# Minibinder against the stress-response A/B barrel domain-containing protein

Target, stress-response A/B barrel domain-containing protein (possibly one domain of it): MADRVHRVTMFKLPNPAAQQKLIDAYKTVDATNQKDGKPYILSLAVGVAEEDPRAQGYTVVCKTEFASMDDLKYYDESCAAHKNLKATAKELGVEGIMTVFFKPQLLGSSA

Starting minibinder, the first template: NGFMTFDEVFYEMAIFRDDFARNSPEKYVELRRIENELIEVRRRSKAAGDGSEESKAADEERKRLTSEFLVLKL

Modelled complex:
Amino acid sequence: MADRVHRVTMFKLPNPAAQQKLIDAYKTVDATNQKDGKPYILSLAVGVAEEDPRAQGYTVVCKTEFASMDDLKYYDESCAAHKNLKATAKELGVEGIMTVFFKPQLLGSSA
Amino acid sequence: NGFMTFDEVFYEMAIFRDDFARNSPEKYVELRRIENELIEVRRRSKAAGDGSEESKAADEERKRLTSEFLVLKL
Repeated sequence: MADRVHRVTMFKLPNPAAQQKLIDAYKTVDATNQKDGKPYILSLAVGVAEEDPRAQGYTVVCKTEFASMDDLKYYDESCAAHKNLKATAKELGVEGIMTVFFKPQLLGSSA
Repeated sequence: NGFMTFDEVFYEMAIFRDDFARNSPEKYVELRRIENELIEVRRRSKAAGDGSEESKAADEERKRLTSEFLVLKL
């Protein structure tokens, strides 16, 4: 758990119908991701950003978790499921993307 | 506030150019292709003048190329 790599991508995507198409594409990533024939994305959460002026136009957020930096690089460069999502995203009118990844220094308690 | 202007896209592309060249050769090749196409689209846009059909076509091409660039960040 503490040694997972977390990845967050935020999208500026103002059209609500396009937001749903992107979320559906992420559902396909969750269902079909594989590395050497096995699912390798340990967690995937995607959703529409709630209304808040601090969101600064970001409207969809996806958070993924990987077992290692090698798995994250595979997601970035080789994963067929992710390549299909990228092809979809090109068509949706995305106006901005921000991606960060990190190894948590704390996994705090949950409610 | 909507799609990036030519200047905004070129500025963001410049931020990533050196990193892609060092660490992701496939992304670097794609970035340079997009950059070269945007330079030509901008030239055509300036030549056409504001409000023309050619200017509107250039705006659509700019948006398409911008989406291709943004996906390199995905």

The structures, contacts and binding outcomes on this page all came out of computer models; none was measured at the bench.

## The C-terminal end of helix 3

The first mutant combined Leu70→Glu, Lys73→Ile and Leu74→Arg. On the binder's third helix, Leu70 lay against the target's Glu95, Gly96 and Ile97. Lys73 rested on Ile97, with a side-chain hydrogen bond to that residue's backbone and a backbone hydrogen bond to Thr99. In the tail, Leu74 touched Thr9, Phe11, Leu85 and Lys86 and made a backbone hydrogen bond to Arg7. As for this triple substitution, the binder was predicted to end up binding far worse, so the template stayed. The model found no settled placement, leaving no new contacts to read. Charges at 70 and 74, where leucines had met nonpolar surface, may have contributed, but the three changes cannot be separated.

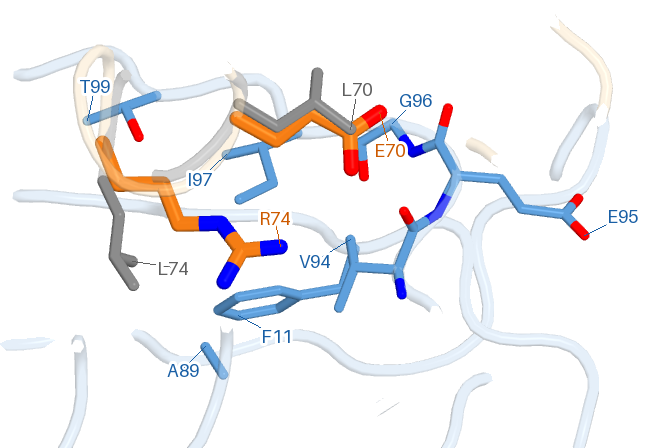
Leu70→Glu and Leu74→Arg laid onto the earlier design's pose, with the old side chains gray, the new ones orange and target residues including Phe11, Glu95 and Ile97 blue. Throughout, dashed lines are the polar contacts of just the one model drawn; only those that persist from model to model count as bonds in the text.

The next mutant carried Ser67→Arg, Leu70→Met and Lys73→Glu. Ser67 only brushed the target's Lys90 and Val94; Leu70 and Lys73 had the contacts described above. With these substitutions in place, predicted binding fell sharply, and the template was kept. Again the model could not settle the complex. One possible factor is Arg67, a long, positively charged side chain arriving near Lys90, though the other two changes may matter as much.

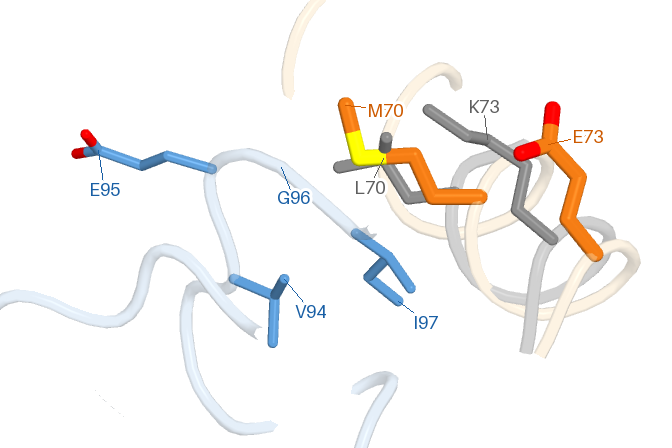
Leu70→Met and Lys73→Glu near the target's Val94, Glu95, Gly96 and Ile97.

A single substitution followed, Ser67→Lys, at the spot where the small serine grazed Lys90 and Val94. The Ser67→Lys variant showed poorer predicted binding, a plain loss rather than a large one, and the template did not change. Lys67 made only glancing contact with Lys90, Gly93 and Val94. Its bulk and its like charge beside Lys90 probably explain the drop.

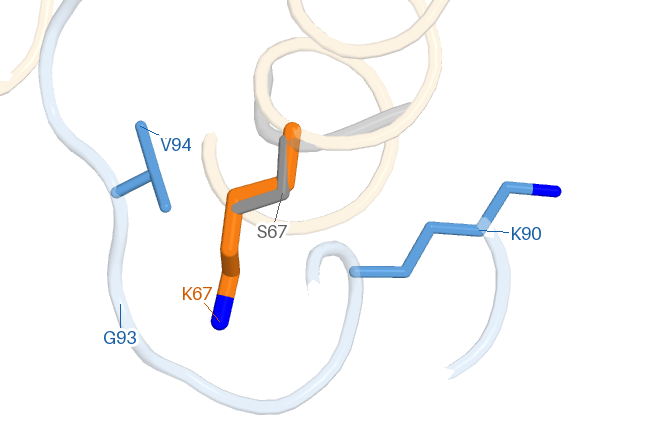
Ser67→Lys beside the target's Lys90, Gly93 and Val94.

## The N-terminal loop and position 70

This mutant joined Phe3→Tyr, Phe16→His and Leu70→Ala. Phe3, in the N-terminal loop, rested on the target's Gly93 and Glu95; Phe16, on helix 1, had no steady target contact; Leu70 still covered Glu95, Gly96 and Ile97. Following these substitutions, the target was predicted to be bound better than by the running best, and the mutant became the new template. Tyr3 now lay against Pro14 and Glu95, and Ala70 against Val94, Gly96 and Ile97. Met4 gained a backbone hydrogen bond to Glu95 as well as contact with it, and Thr66 also reached Glu95, while Leu74 lost its backbone bond to Arg7. The smaller Ala70 may have allowed a closer fit, but the credit is shared.

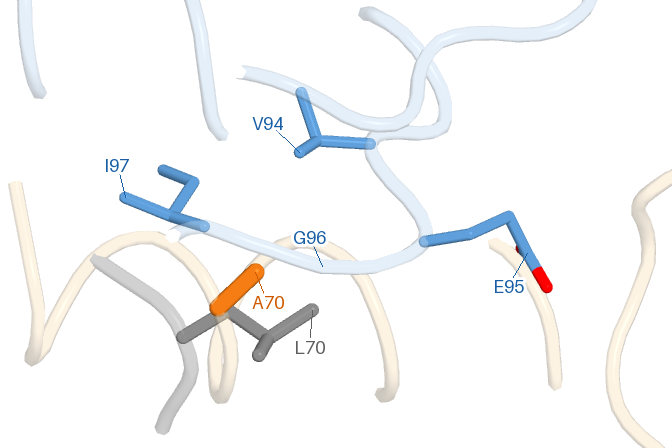
Leu70→Ala facing the target's Val94, Glu95, Gly96 and Ile97.

On that template came Thr66→Tyr, Ser67→Tyr and Lys73→Ile. Thr66 touched Glu95. Ser67 was now well engaged: its side chain hydrogen-bonded to the backbone of Ala89, Lys90, Gly93 and Val94, and its own backbone paired with that of Val94. Lys73 kept its bonds to Ile97 and Thr99. As for this trio, the binder was predicted to end up binding far worse, and the template held. No reliable placement emerged. Two large aromatic rings replacing small residues could well have crowded the helix, although Ile73 may share the blame.

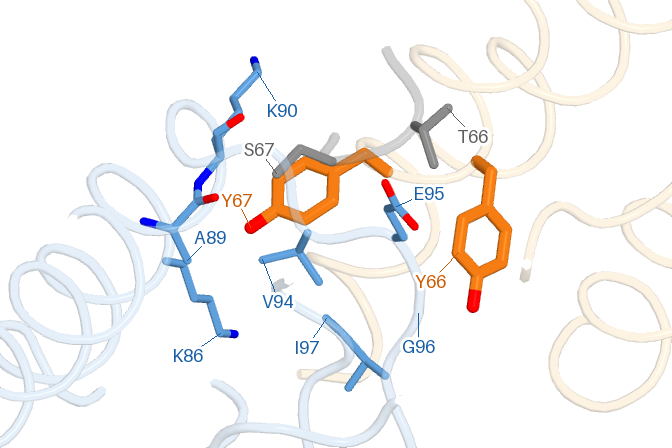
Ser67→Tyr and Thr66→Tyr near target residues including Lys90, Val94 and Glu95.

Another mutant brought together Ala70→Val, Lys73→Gln and Leu74→Phe. Ala70 sat on Val94, Gly96 and Ile97, Lys73 was bonded as before, and Leu74 lay among Phe11, Leu85, Lys86 and Ile97. With these three in place, predicted binding dropped by a large margin, and the template was retained. The model gave no trustworthy pose. Extra bulk at 70 and 74 is a plausible cause, but nothing here isolates it.

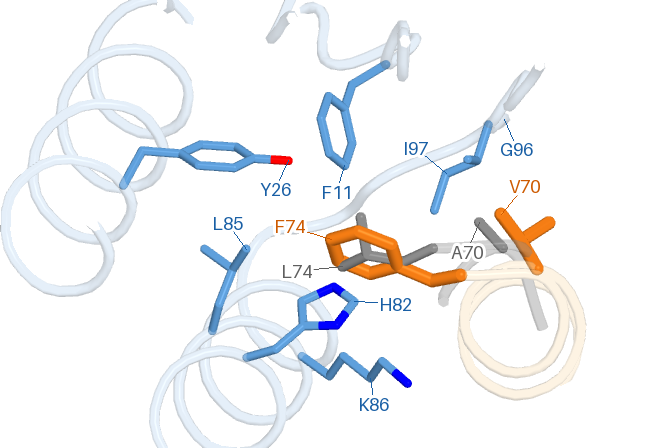
Leu74→Phe and Ala70→Val near target residues including Phe11, Leu85, Lys86 and Ile97.

## The Lys90 side of helix 3

Here the only substitution was Glu68→Arg. Glu68 rested against the target's Lys90, an arrangement of opposite charges. The Glu68→Arg variant showed better predicted binding and became the template. Arg68 still lay along Lys90, which simple charge pairing would not favor. Elsewhere, the binder's Arg64 formed a salt bridge with the target's Glu91, which may account for part of the gain.

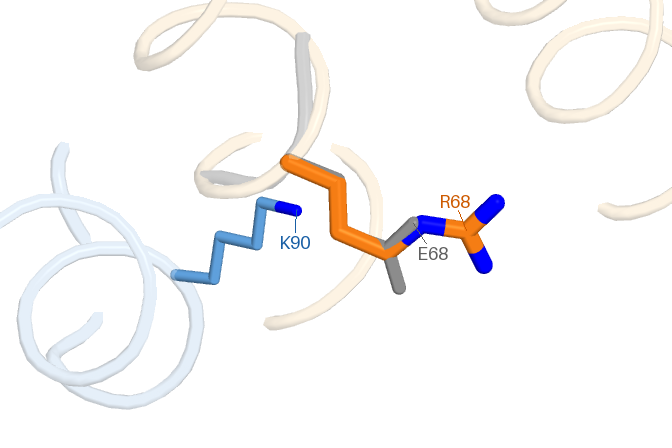
Glu68→Arg beside the target's Lys90.

The following mutant had Tyr3→Leu, Ala70→Leu and Leu74→Gln. Tyr3 covered Pro14 and Glu95, Ala70 met Val94, Gly96 and Ile97, and Leu74 touched Thr9, Phe11, Leu85, Lys86 and Ile97. Following these substitutions, the target was predicted to be bound far worse than by the running best, which stayed in use. No dependable pose was produced. Polar Gln74 is poorly matched to a largely nonpolar patch, but its effect cannot be told from the others.

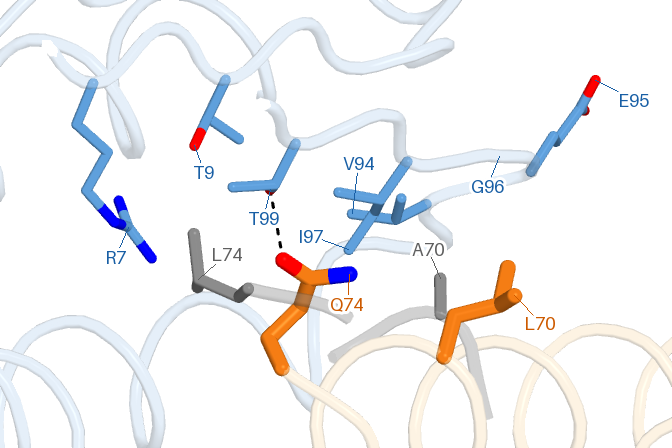
Leu74→Gln and Ala70→Leu near target residues including Thr9, Glu95 and Ile97.

## Loop position 3 and helix position 73

Tyr3→Met was tried alone, replacing the ring that lay on Pro14 and Glu95. As for Tyr3→Met, the binder was predicted to end up binding far worse, and the template remained. Met3 touched Glu95 and made a backbone hydrogen bond to it, but left Pro14. Met4 lost its backbone bond to Glu95, and the Ser67 side chain lost its bonds to the backbone of Ala89 and Lys90; Leu74 regained one to Arg7. Methionine lacks tyrosine's flat ring and hydroxyl, which probably made it a poor substitute.

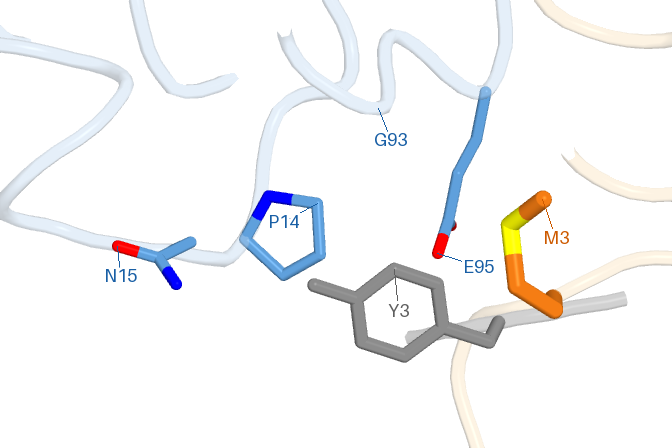
Tyr3→Met near the target's Pro14, Asn15, Gly93 and Glu95.

Next came Ile15→Arg, Glu53→Asp and Lys73→Phe. Ile15 and Glu53 had no steady contact with the target; Lys73 now rested on Ile97 and kept its backbone hydrogen bond to Thr99. With this set in place, binding was predicted to rise, and the mutant became the template. Phe73 kept both contacts, while Arg15 and Asp53 still met nothing on the target. A nonpolar ring suits Ile97, but the contact pattern barely changed and the gain belongs to the set.

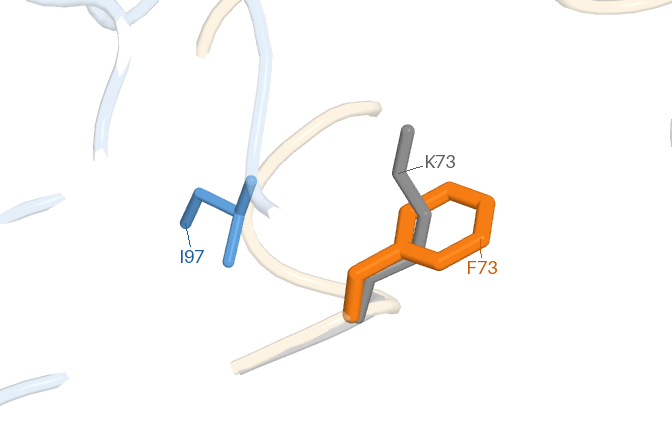
Lys73→Phe against the target's Ile97.

The mutant after that combined Tyr3→Phe, Val71→Ile and Phe73→His. Tyr3 lay on Pro14 and Glu95, Val71 on Lys86, Ala89 and Lys90, and Phe73 on Ile97. The triple variant showed much poorer predicted binding, so the template was unchanged. Ile71 and His73 kept their predecessors' contacts, but Phe3 shifted to Gly93, Val94 and Glu95. Met4's backbone bond to Glu95, Thr66's contact there and Ser67's side-chain bond to the Ala89 backbone all vanished. Losing the tyrosine hydroxyl may have mattered, though this mutant alone cannot show it.

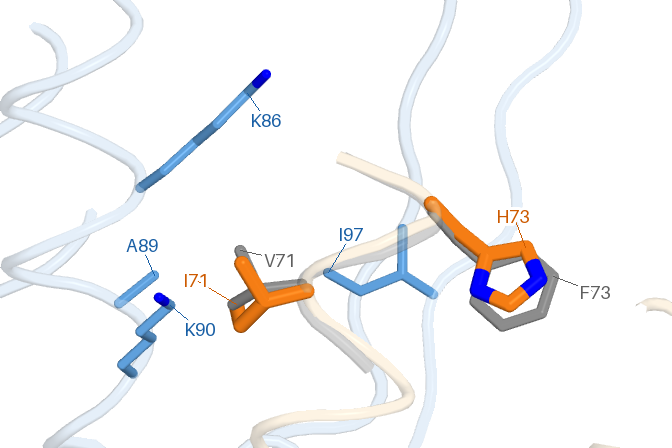
Val71→Ile and Phe73→His near the target's Lys86, Ala89, Lys90 and Ile97.

## The N-terminal loop with the middle of helix 3

Tyr3→His, Arg64→Gln and Thr66→Lys were made together. Tyr3 had its usual place on Pro14 and Glu95, Arg64 now merely skimmed Lys90 and Glu91, and Thr66 touched Glu95. Following these substitutions, the target was predicted to be bound far worse than by the running best, and the template was kept. Lys66 gained a side-chain hydrogen bond to the Glu95 backbone and Gln64 changed little, but His3 had no steady contact. Met4 lost its bond to Glu95, and Ser67 its backbone pairing with Val94. The smaller, more polar histidine ring probably could not replace tyrosine.

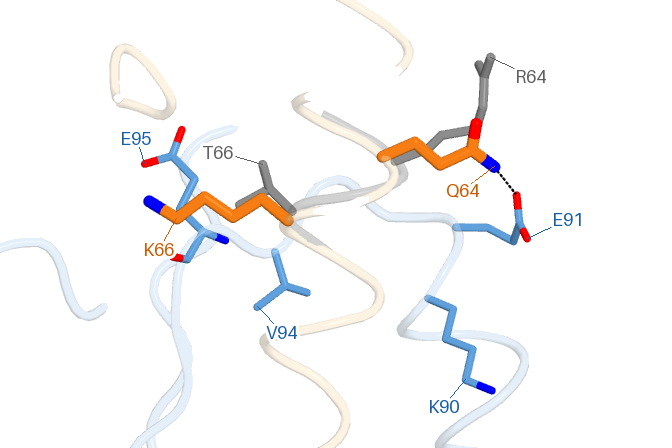
Thr66→Lys and Arg64→Gln near the target's Lys90, Glu91, Val94 and Glu95.

## The two ends of the binder

This mutant carried Tyr3→Leu, Val71→Ala and Leu74→Thr. Tyr3 and Val71 had the contacts already given; Leu74 lay on Phe11, Leu85, Lys86 and Ile97, with its backbone bonded to Arg7. As for this combination, the binder was predicted to end up binding far worse, and the template stood. The model offered no firm pose. All three changes removed side-chain bulk, which may have thinned the contact surface.

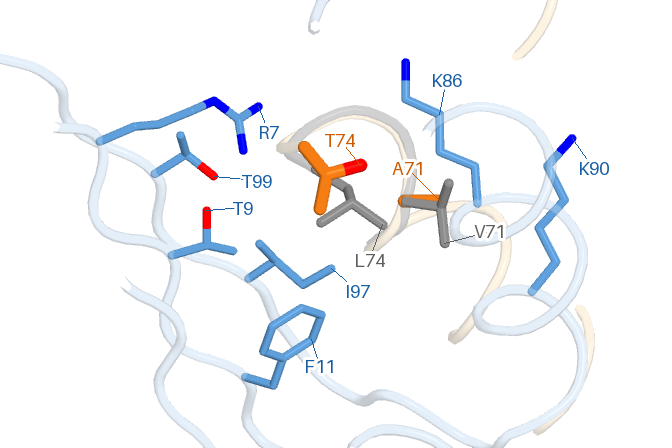
Leu74→Thr and Val71→Ala laid onto the earlier design's pose, near target residues including Phe11, Lys86 and Lys90.

A further mutant held Tyr3→Leu, Arg64→Lys and Leu74→Ala, altering the same loop and tail contacts plus the lightly placed Arg64. With these in place, predicted binding fell steeply, and the template was not replaced. Lys64 formed a salt bridge with Glu91, yet Leu3 kept only a backbone hydrogen bond to Glu95. Ala74 kept its backbone bond to Arg7 but touched only Lys86, probably because it is too small to fill leucine's place.

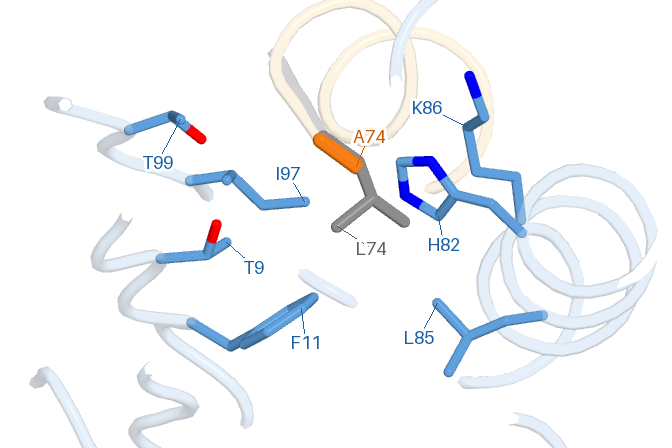
Leu74→Ala near target residues including Phe11, Leu85, Lys86 and Ile97.

Tyr3→Phe was then tested alone, removing just the hydroxyl from the ring on Pro14 and Glu95. The Tyr3→Phe variant showed far poorer predicted binding, and the template stayed. Phe3 made a backbone hydrogen bond to Glu95 but lost steady side-chain contact with both residues. The hydroxyl therefore seems to matter, although the template showed no hydrogen bond from it.

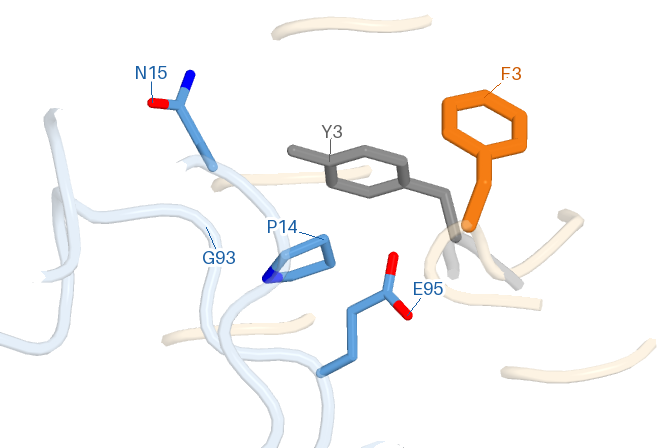
Tyr3→Phe near the target's Pro14, Asn15, Gly93 and Glu95.

## The helix 3 face from Lys90 to Ile97

This mutant combined Arg68→Ala, Ala70→Ser and Val71→Met. Arg68 lay on Lys90, Ala70 on Val94, Gly96 and Ile97, and Val71 on Lys86, Ala89 and Lys90. Following these substitutions, the target was predicted to be bound far worse than by the running best, so the template was kept. Ala68 touched nothing steadily, Ser70 lost Val94, and Met71 shifted toward Val94 and Ile97. Tyr3 left Pro14 for a side-chain bond to the Gly93 backbone, while Met4's bond and Thr66's contact at Glu95 disappeared. Alanine's short side chain may explain the lost Lys90 contact, but not the whole decline.

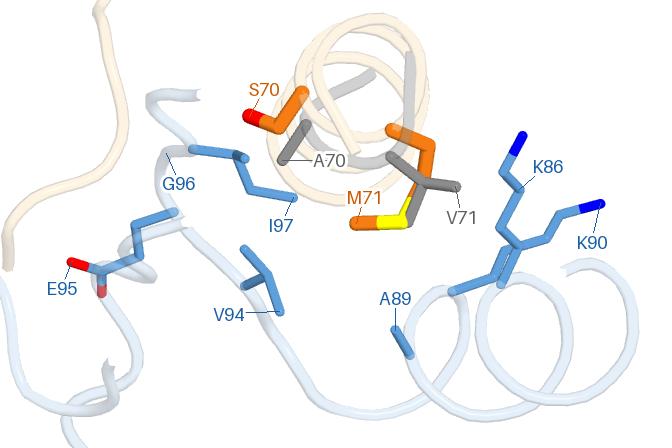
Val71→Met and Ala70→Ser near target residues including Lys86, Ala89, Val94 and Ile97.

The overall best was the mutant that introduced Arg15, Asp53 and Phe73, on top of the earlier Tyr3, His16, Arg68 and Ala70. It was predicted to bind far better than the starting design.

Best design: NGYMTFDEVFYEMARHRDDFARNSPEKYVELRRIENELIEVRRRSKAAGDGSDESKAADEERKRLTSRFAVLFL

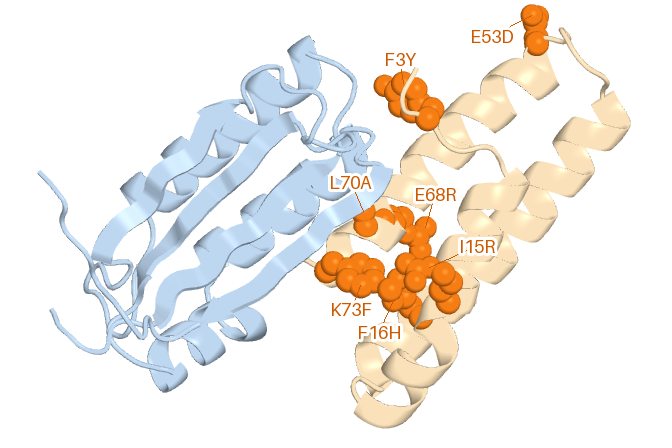
The whole final complex, with the target pale blue, the binder pale orange and the side chains that differ from the start shown as orange spheres.

## What this target wants from a binder

The predictions favor a tyrosine at binder position 3, against Pro14 and Glu95. This is the best-supported lesson: phenylalanine and methionine each failed alone, and mutants with leucine or histidine there also did badly.

On helix 3, they favor a small polar serine at 67, close to the target's backbone; lysine alone was worse. Arginine at 68 beat glutamate in a direct comparison, despite facing Lys90. A salt bridge to Glu91 is no guarantee of success, since one mutant had it and still fared far worse.

Other lessons are less certain because changes came together. Small, nonpolar alanine looks best at 70, where mutants with larger, charged or polar replacements lost. Valine at 71 and leucine at 74 appear worth keeping for their nonpolar contacts. Phenylalanine at 73 arrived in a winning set, whereas sets with isoleucine, glutamate, glutamine or histidine there did poorly. The predictions advise against bulk at 67, charge at 70, and polar or shortened side chains at 74.